The binder covers a largely helical surface of a phage protein from Ligilactobacillus, where isoleucine, valine, methionine and tryptophan side chains lie among acidic and basic ones. The binder is an antibody Fv, and its residues are numbered sequentially along each chain.

Target sequence: MDWEKFFKDVMNWMNAANIMLKNYPIDSAEYWKWVIDTTGRIEKRYDGHPLVVGIMVAIIRYQDEIAQDMIAKKESENAGVGV

Starting design: VH: QVQLVQSGAEVKKPGSSVKVSCKASGGTYGFYFIGWVRQAPGQGLEWVGSVFAPLEMTNYARKFQGRVTITADKSSNIAYMELTSLRFEDTAVYYCARGDVASSDDDDDDDDDYEEVWGQGTTVTVSS VL: QSALTQPPSASGSPGQSVTISCTGTYNGAGRSFFESWYQQHAGKVPKLMIFEANKRPSGVPDRFSGSKSGNTASLTVSGLQAEDEADYYCSSITYPRPIMVFGGGTKLTVL

Predicted starting complex, target first:
């Protein structure tokens, strides 16, 4: 297991995510297709190594939390303020 | 190459429960959804719910909320759908389906490598 | 019900093109979504023909194409062949926590 290569892949992923988010909101289908595809490619590259999977899952969970907060905020602004 | 094999046909009485299994064979690690879709005789496709297997995050169609539980066993590569309080209208073929990223390191200008695999279906008959 | 609406049937002669429409709302709680198309032959499991509105999985002939405009997605089958006779379903899926919807299906008859 080449841990240096793996963590470089994670760092490159995070940098690419910042670029993607400039063009696609975190709650968009385009962003999430990219997230699932690219994190899945990393998992396959390392043959489903349990620690690799655990780290990539943590990244996905973090992204989901931010997206859910954004969705909830948008729904509150659309419904609550207009009363 | 992932294949999905579902449990066998079930005949159930109204008010009982059914639990259908969906076992993946081949490489099953990764970040994918297992979706459950049913088809009543002569009818169209209807989404029941899904689970994001690595996180066990579930979502259910409103129609099934409160009656369905979808789980995935991380160690065995088996997903389950349990439907309770069965009614005659629940008679259908129940499919599991999974989308997956087909290739790693082979970057190219092709469209996304997306493979979607369906189980063979499990016939559930609700009959008195 | 927030359903996708398809015509119940469509038909064409061999070699012609047929377009099946799918109309619905794209407003699943302020999130964007992707459309897909499925082919189902009688007694068989559904097969994904189009995903992300206009992309083909590996192995699907390029005479199957998808597009969308506004609230309408379209599947076009060109160079119609007898084997294309099947039911066709559109679907939509949101992210990151999916909600999925299917249209009622279109029975395509090859005359």
């Amino acid at each position: 297991m080449d841990w240096e290569k793996f963590f470089k892949d994670v760092m490159n992923w995070m940098n690419a995510a910042n670029i993607m988010l400039k063009n696609y909101p975190i709650d968009s289908a385009e962003y999430w297709k990219w997230v699932i595809d690219t994190t899945g490619r990393i998992e396959k590259r390392y043959d489903g190594h349990p620690l690799v999977v655990g780290i990539m899952v943590a990244i996905i969970r973090y992204q989901d939390e931010i997206a859910q907060d954004m969705i909830a905020k948008k729904e509150s602004e659309n419904a609550g303020v207009g009363v | 190459q992932v294949q999905l094999v579902q449990s066998g046909a079930e005949v159930k009485k109204p008010g009982s429960s059914v639990k259908v299994s969906c076992k993946a064979s081949g490489g099953t690690y990764g970040f994918y959804f297992i979706g459950w879709v049913r088809q009543a005789p002569g009818q169209g496709l209807e989404w029941v719910g899904s689970v994001f297997a690595p996180l066990e995050m579930t979502n259910y169609a409103r129609k099934f909320q409160g009656r369905v539980t979808i789980t995935a066993d991380k160690s065995s590569n088996i997903a389950y759908m349990e439907l309770t309080s069965l009614r005659f209208e629940d008679t259908a073929v129940y499919y599991c389906a999974r989308g997956d990223v087909a290739s790693s390191d082979d970057d190219d200008d092709d469209d996304d490598d997306y493979e979607e695999v369906w189980g063979q279906g499990t016939t559930v008959t609700v009959s008195s | 019900q927030s359903a996708l609406t398809q015509p119940p049937s469509a038909s064409g002669s061999p070699g012609q093109s047929v377009t099946i429409s799918c109309t619905g709302t794209y407003n699943g709680a302020g999130r964007s979504f992707f459309e897909s198309w499925y082919q189902q032959h009688a007694g068989k499991v559904p097969k994904l023909m189009i995903f992300e509105a206009n992309k083909r999985p590996s192995g699907v002939p390029d005479r199957f194409s998808g597009s969308k405009s506004g609230n309408t997605a379209s599947l076009t089958v060109s160079g119609l062949q007898a084997e294309d006779e099947a039911d066709y379903y559109c679907s939509s899926i949101t992210y990151p926590r999916p909600i999925m919807v299917f249209g009622g299906g279109t029975k395509l008859t090859v005359l």

Every structure described here, and every gain, loss or lack of change in binding, is computed rather than measured. Each mutant is made from and compared with the reference, the best design so far, which at first is the starting design.

## Mutant 1: light-chain G30S

Does light-chain G30S tend to improve or spoil binding to the target?

Prediction: It seems to do neither. The CDR-L1 glycine has no lasting contact, whereas serine touches target Lys74 and Glu75 and hydrogen-bonds to the latter. Heavy-chain Ser103 gains a backbone hydrogen bond to target Lys44, but heavy-chain Tyr29 leaves target Glu43 and Gly48, so gains and losses may cancel. The reference stays.

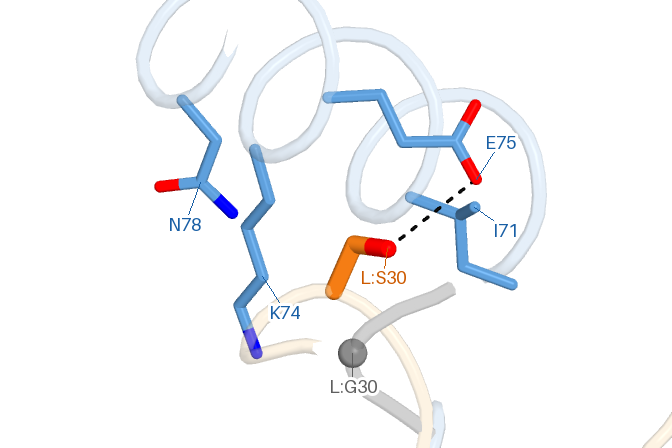
Light-chain G30S, with the old side chain gray, the new one orange, and target Ile71, Lys74, Glu75 and Asn78 blue. Dashes in these pictures mark polar contacts in a single prediction; the text follows the consensus of the predictions, so the two can differ.

## Mutant 2: light-chain R97Q

Does light-chain R97Q raise binding?

Prediction: It doesn't; it lowers it sharply. The CDR-L3 arginine forms a salt bridge with target Asp64 and lies against Gln68. With glutamine, the complex cannot be modelled reliably. Losing a positive charge beside an acidic residue is a plausible cause, and arginine is kept.

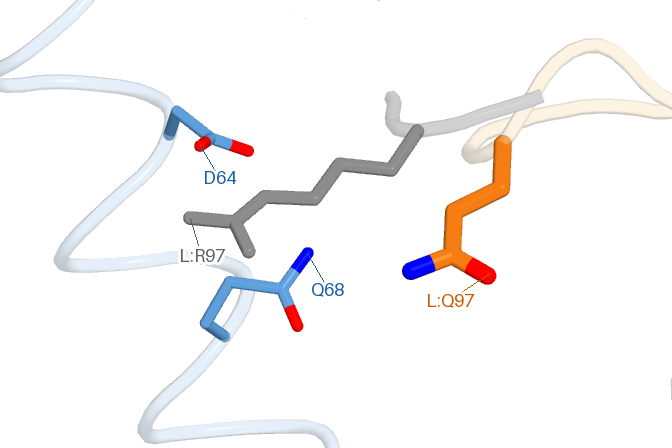
Light-chain R97Q with target Asp64 and Gln68.

## Mutant 3: heavy-chain L55W

Does heavy-chain L55W make this a better or a worse binder?

Prediction: Neither; it stays comparable. The CDR-H2 leucine rests on target Val57, Ile60 and Arg61, and tryptophan extends this to Asp64. However, heavy-chain Met57 loses that same aspartate, and heavy-chain Asp112 loses its salt bridge to target Lys33. The larger ring appears to offer no net advantage, and leucine stays.

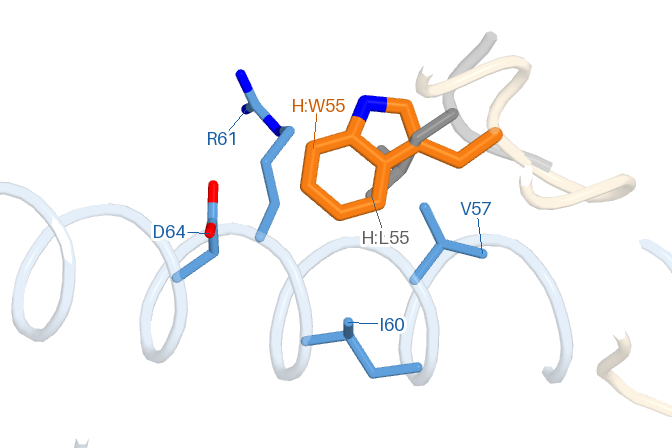
Heavy-chain L55W with target Val57, Ile60, Arg61 and Asp64.

## Mutant 4: heavy-chain D112K, light-chain S32M

Do heavy-chain D112K and light-chain S32M together improve or spoil binding?

Prediction: They seem to do neither. In CDR-H3, the charge reversal removes the salt bridge to target Lys33 and puts lysine near the similarly charged target Arg41. In CDR-L1, methionine gives up serine's hydrogen bond to the backbone of target Ala29. These changes look unfavorable and do not explain the even result. Neither substitution is kept.

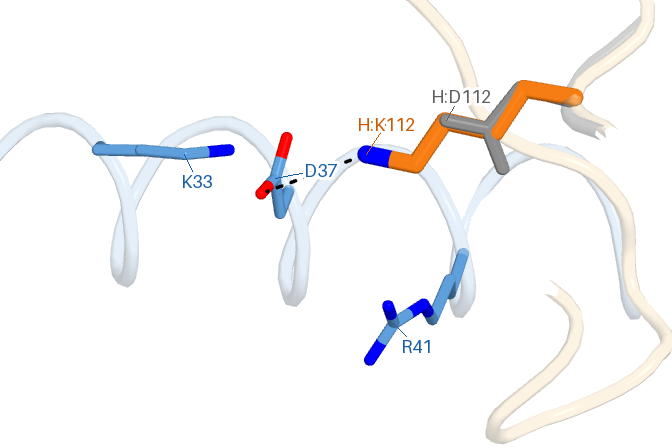
Heavy-chain D112K with target Lys33, Asp37 and Arg41, the old binder overlaid on the new pose.

## Mutant 5: light-chain S32L

Does light-chain S32L strengthen binding?

Prediction: It doesn't; binding is flat. Leucine lacks the hydroxyl that bonds to the backbone of target Ala29 and finds no stable partner. The salt bridge from heavy-chain Asp112 to target Lys33 also disappears again, suggesting that both interactions are dispensable here. The reference is unchanged.

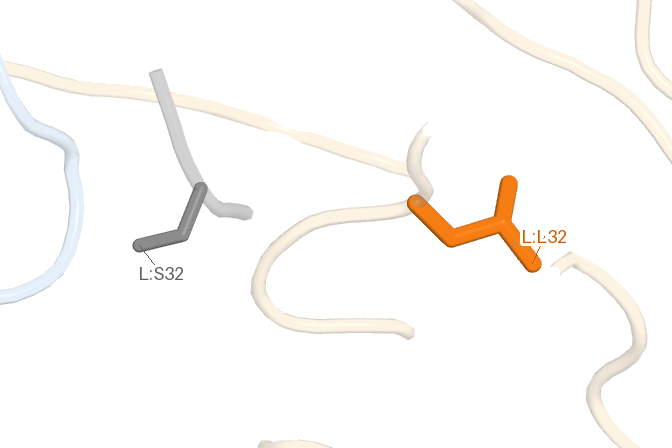
Light-chain S32L, the old binder overlaid on the new pose, with no target residue near enough to draw.

## Mutant 6: heavy-chain L55F, light-chain S32I

Is the binder better or worse with heavy-chain L55F and light-chain S32I?

Prediction: A worse binder. The substitutions replace the leucine on target Val57, Ile60 and Arg61 and the serine bonded to target Ala29, and no trustworthy bound arrangement emerges. Both positions tolerate other hydrophobic residues in mutants 3 to 5, so the cause is unclear. Both substitutions are dropped.

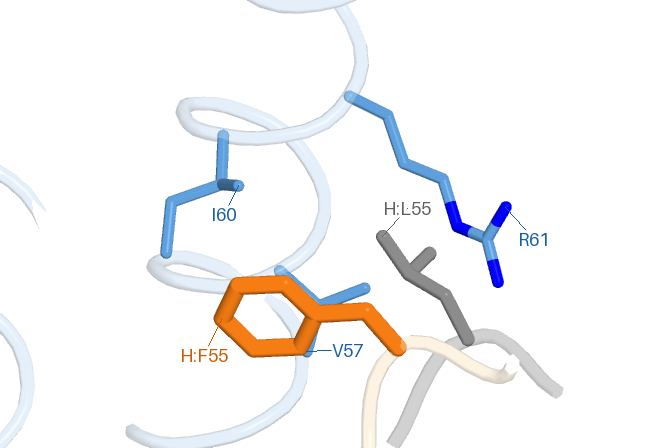
Heavy-chain L55F with target Val57, Ile60 and Arg61.

## Mutant 7: heavy-chain V101P

Does heavy-chain V101P tend to help or harm binding?

Prediction: It tends to help. The CDR-H3 valine touches target Asp37, while proline sits against Ile36, a better chemical match for a nonpolar side chain. Heavy-chain Ala102 takes over the contact with target Asp37, and heavy-chain Leu55 gains a backbone hydrogen bond to target Arg61. Proline restricts the backbone and may hold the loop in a useful shape. This mutant becomes the reference.

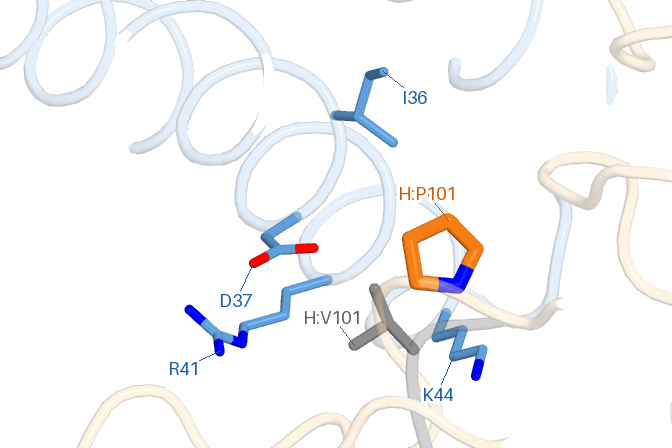
Heavy-chain V101P with target Ile36, Asp37, Arg41 and Lys44.

## Mutant 8: light-chain Y95M and R97L

Do light-chain Y95M and R97L raise binding?

Prediction: They don't; they lower it greatly. In CDR-L3, methionine preserves tyrosine's contacts with target Ala29 and Trp32, but leucine loses arginine's salt bridge to target Asp64 and its contact with Gln68. Together with mutant 2, this points to the arginine, although a cost from Y95M cannot be excluded. Neither is kept.

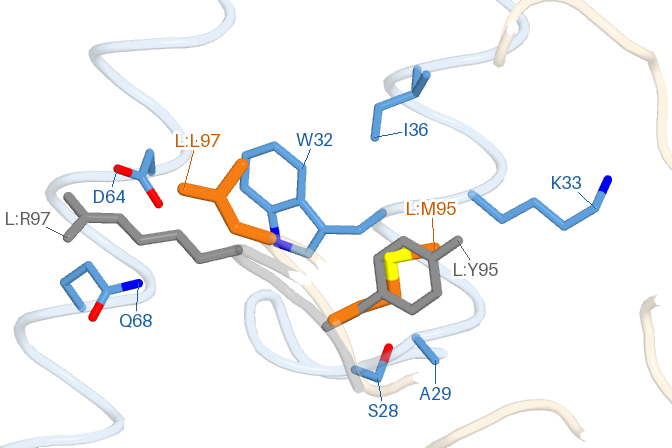
Light-chain Y95M and R97L with target residues including Ala29, Trp32, Ile36, Asp64 and Gln68.

## Mutant 9: heavy-chain F31M and D113Y

Do heavy-chain F31M and D113Y give a better or a worse binder?

Prediction: Neither; it remains comparable. In CDR-H1, methionine keeps phenylalanine's contacts with target Glu43, Met56 and Ile60, losing Thr39 and Gly40 but adding Val57. In CDR-H3, tyrosine makes a backbone hydrogen bond to target Arg41, where aspartate has no regular partner. The separate effects are unknown, and the reference stands.

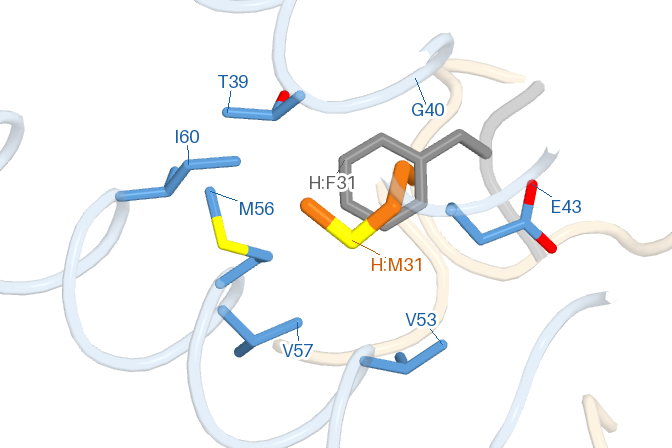
Heavy-chain F31M with target residues including Thr39, Glu43, Met56, Val57 and Ile60.

## Mutant 10: heavy-chain F52T

Is heavy-chain F52T likely to improve or spoil binding?

Prediction: It tends to spoil it. The CDR-H2 phenylalanine covers target Ile36, while the smaller, more polar threonine makes no sustained contact. Heavy-chain Phe33 also comes off target Ile36, suggesting that these rings support each other over a hydrophobic spot. Phenylalanine stays.

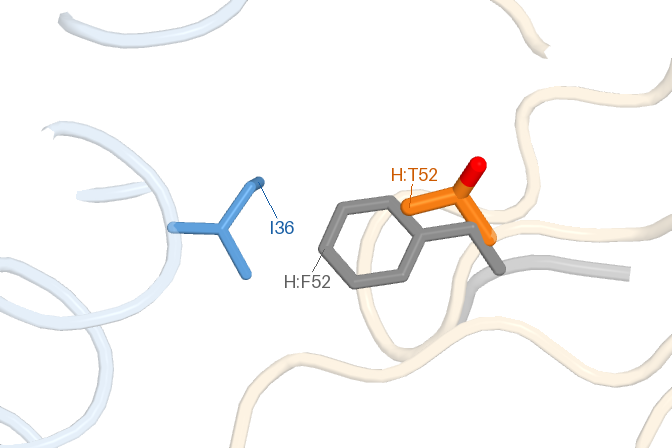
Heavy-chain F52T with target Ile36.

## Mutant 11: heavy-chain F33Y

Does heavy-chain F33Y increase binding?

Prediction: It doesn't; binding is about level. Adding a hydroxyl to this CDR-H1 ring costs its contact with target Ile36. New hydrogen bonds, from heavy-chain Tyr29 to the backbone of target Asp47 and from light-chain Ser32 to target Glu30, may compensate. The substitution is not carried forward.

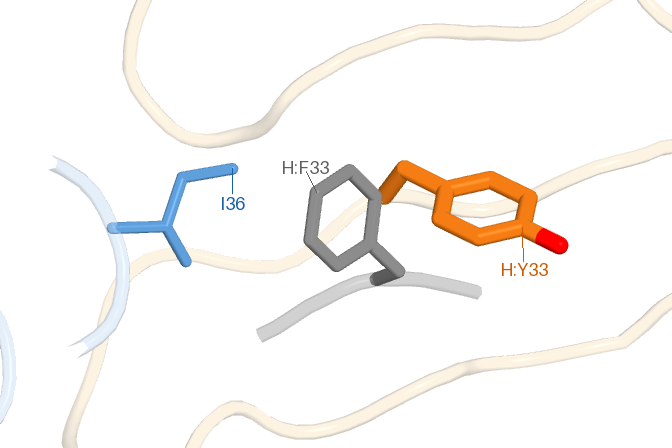
Heavy-chain F33Y with target Ile36.

## Mutant 12: light-chain S32Y

Does light-chain S32Y turn this into a better or a worse binder?

Prediction: A worse binder. In the reference, serine fits against target Ser28 and Ala29 and bonds to the latter's backbone. Tyrosine touches target Ser28 and Glu30 instead, and heavy-chain Phe33 and Leu55 lose target Ile36 and Arg61, respectively. Since leucine gives up the same hydrogen bond harmlessly in mutant 5, the bulky ring may be disturbing the wider fit. Serine stays.

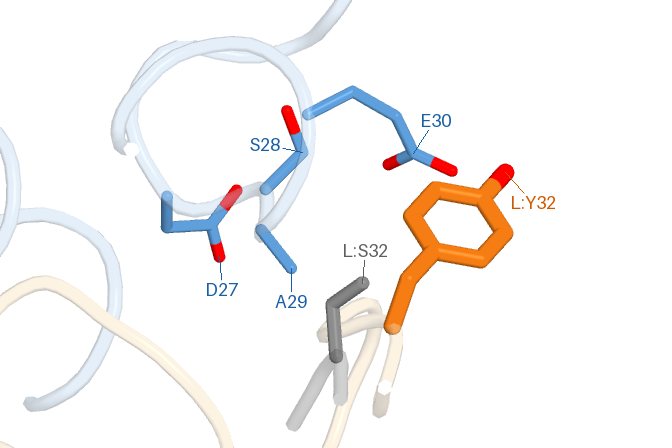
Light-chain S32Y with target Asp27, Ser28, Ala29 and Glu30.

## Mutant 13: heavy-chain G30S

Does heavy-chain G30S tend to improve or spoil binding?

Prediction: It tends to improve it. The CDR-H1 glycine makes a backbone hydrogen bond to target Glu43. Serine keeps it and adds a side-chain bond to the same residue, a plausible source of the gain because a hydroxyl pairs well with a carboxylate. Light-chain Arg31 and Tyr95 also pick up target Ile71 and Ile36, respectively. Heavy-chain G30S joins V101P in the reference.

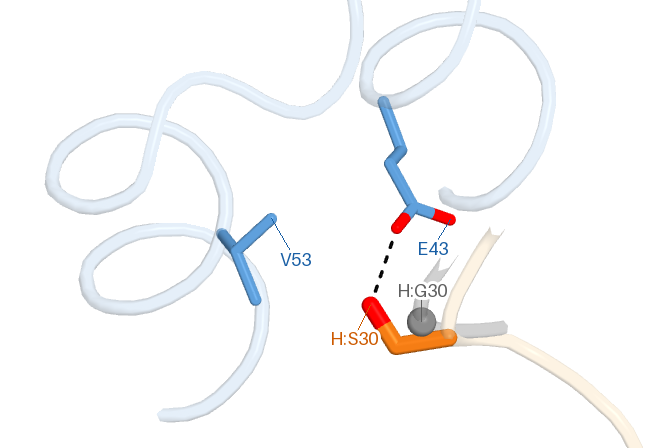
Heavy-chain G30S with target Glu43 and Val53.

## Mutant 14: heavy-chain F33E

Does heavy-chain F33E raise binding?

Prediction: It doesn't; it lowers it. Glutamate loses the ring's contact with target Ile36 and finds no replacement. Tyrosine loses that contact too without penalty, so the likelier problem is removing the aromatic ring or placing a charge in hydrophobic surroundings. The reference keeps phenylalanine.

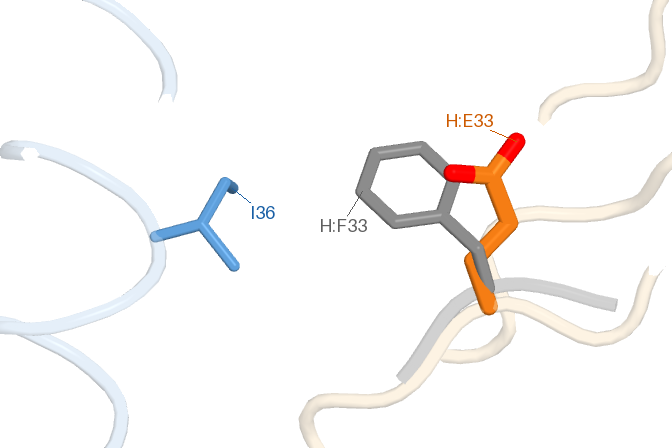
Heavy-chain F33E with target Ile36.

## Mutant 15: heavy-chain M57R and A102P

Do heavy-chain M57R and A102P make the binder better or worse?

Prediction: A far better binder. In CDR-H2, methionine only touches target Asp64, whereas arginine forms a salt bridge with it and reaches Gln68. In CDR-H3, proline keeps alanine's contact with target Asp37 and adds Arg41. Further along that loop, heavy-chain Asp105 meets target Lys44, and heavy-chain Asp107 forms a salt bridge with target Arg45. Charge pairing and a stiffer loop may both contribute, but neither substitution is tested alone. Both enter the reference.

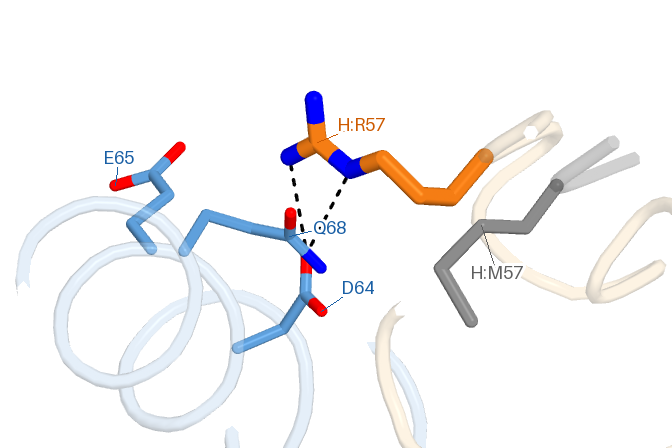
Heavy-chain M57R with target Asp64, Glu65 and Gln68.

## Mutant 16: heavy-chain F31M, light-chain P96I

Do heavy-chain F31M and light-chain P96I tend to improve or spoil binding?

Prediction: They tend to spoil it. Methionine keeps target Thr39 and Ile60 and adds Gly40, but loses phenylalanine's reach to Glu43, Val53, Met56 and Val57. The CDR-L3 proline lies against target Asp27, Trp32, Ala67 and Ile71, of which isoleucine retains only Trp32. Packing thins at both sites, and mutant 9 does not isolate F31M, so either substitution could be responsible. Neither is kept.

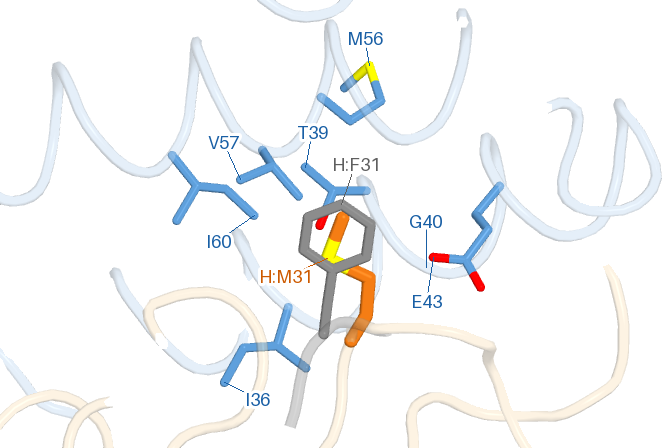
Heavy-chain F31M with target residues including Thr39, Gly40, Glu43, Met56, Val57 and Ile60.

## The resulting design and what the target favors

The best design overall is mutant 15, which carries heavy-chain G30S, M57R, V101P and A102P. It is predicted to bind far better than the starting design, and its interface is modelled with confidence.

Final design: VH: QVQLVQSGAEVKKPGSSVKVSCKASGGTYSFYFIGWVRQAPGQGLEWVGSVFAPLERTNYARKFQGRVTITADKSSNIAYMELTSLRFEDTAVYYCARGDPPSSDDDDDDDDDYEEVWGQGTTVTVSS VL: QSALTQPPSASGSPGQSVTISCTGTYNGAGRSFFESWYQQHAGKVPKLMIFEANKRPSGVPDRFSGSKSGNTASLTVSGLQAEDEADYYCSSITYPRPIMVFGGGTKLTVL

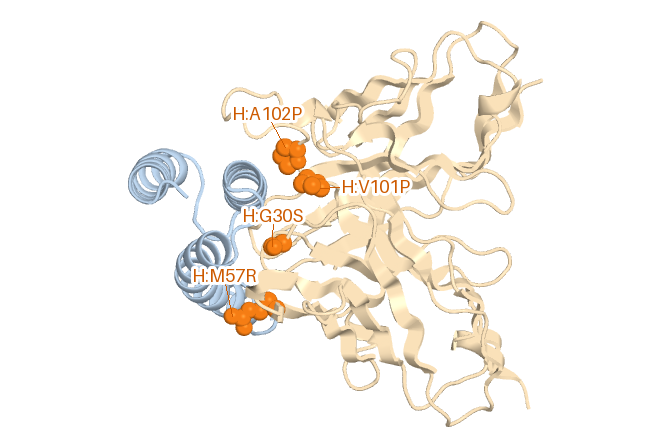
The whole final complex, with the target pale blue, the binder pale orange, and side chains that differ from the start as orange spheres.

The predictions favor aromatic cover for the target's hydrophobic patch, with heavy-chain Phe31 over target Val53, Met56, Val57 and Ile60, and heavy-chain Phe33 and Phe52 at target Ile36. Nearby, they favor a small hydrogen-bond donor, heavy-chain Ser30, facing target Glu43. Heavy-chain position 55 accepts leucine or tryptophan.

They also favor arginines along the target's acidic helical stretch. In the final model, heavy-chain Arg57 pairs with target Asp64, while light-chain Arg97 now pairs with target Glu75 and hydrogen-bonds to Gln68. The preferred CDR-H3 has prolines at heavy-chain positions 101 and 102, followed by aspartates facing target Arg41, Lys44 and Arg45.

The predictions argue against replacing light-chain Arg97 with an uncharged residue, shrinking heavy-chain Phe52 to threonine, putting glutamate at heavy-chain position 33, or putting tyrosine at light-chain position 32. They also disfavor heavy-chain L55F combined with light-chain S32I, and heavy-chain F31M combined with light-chain P96I.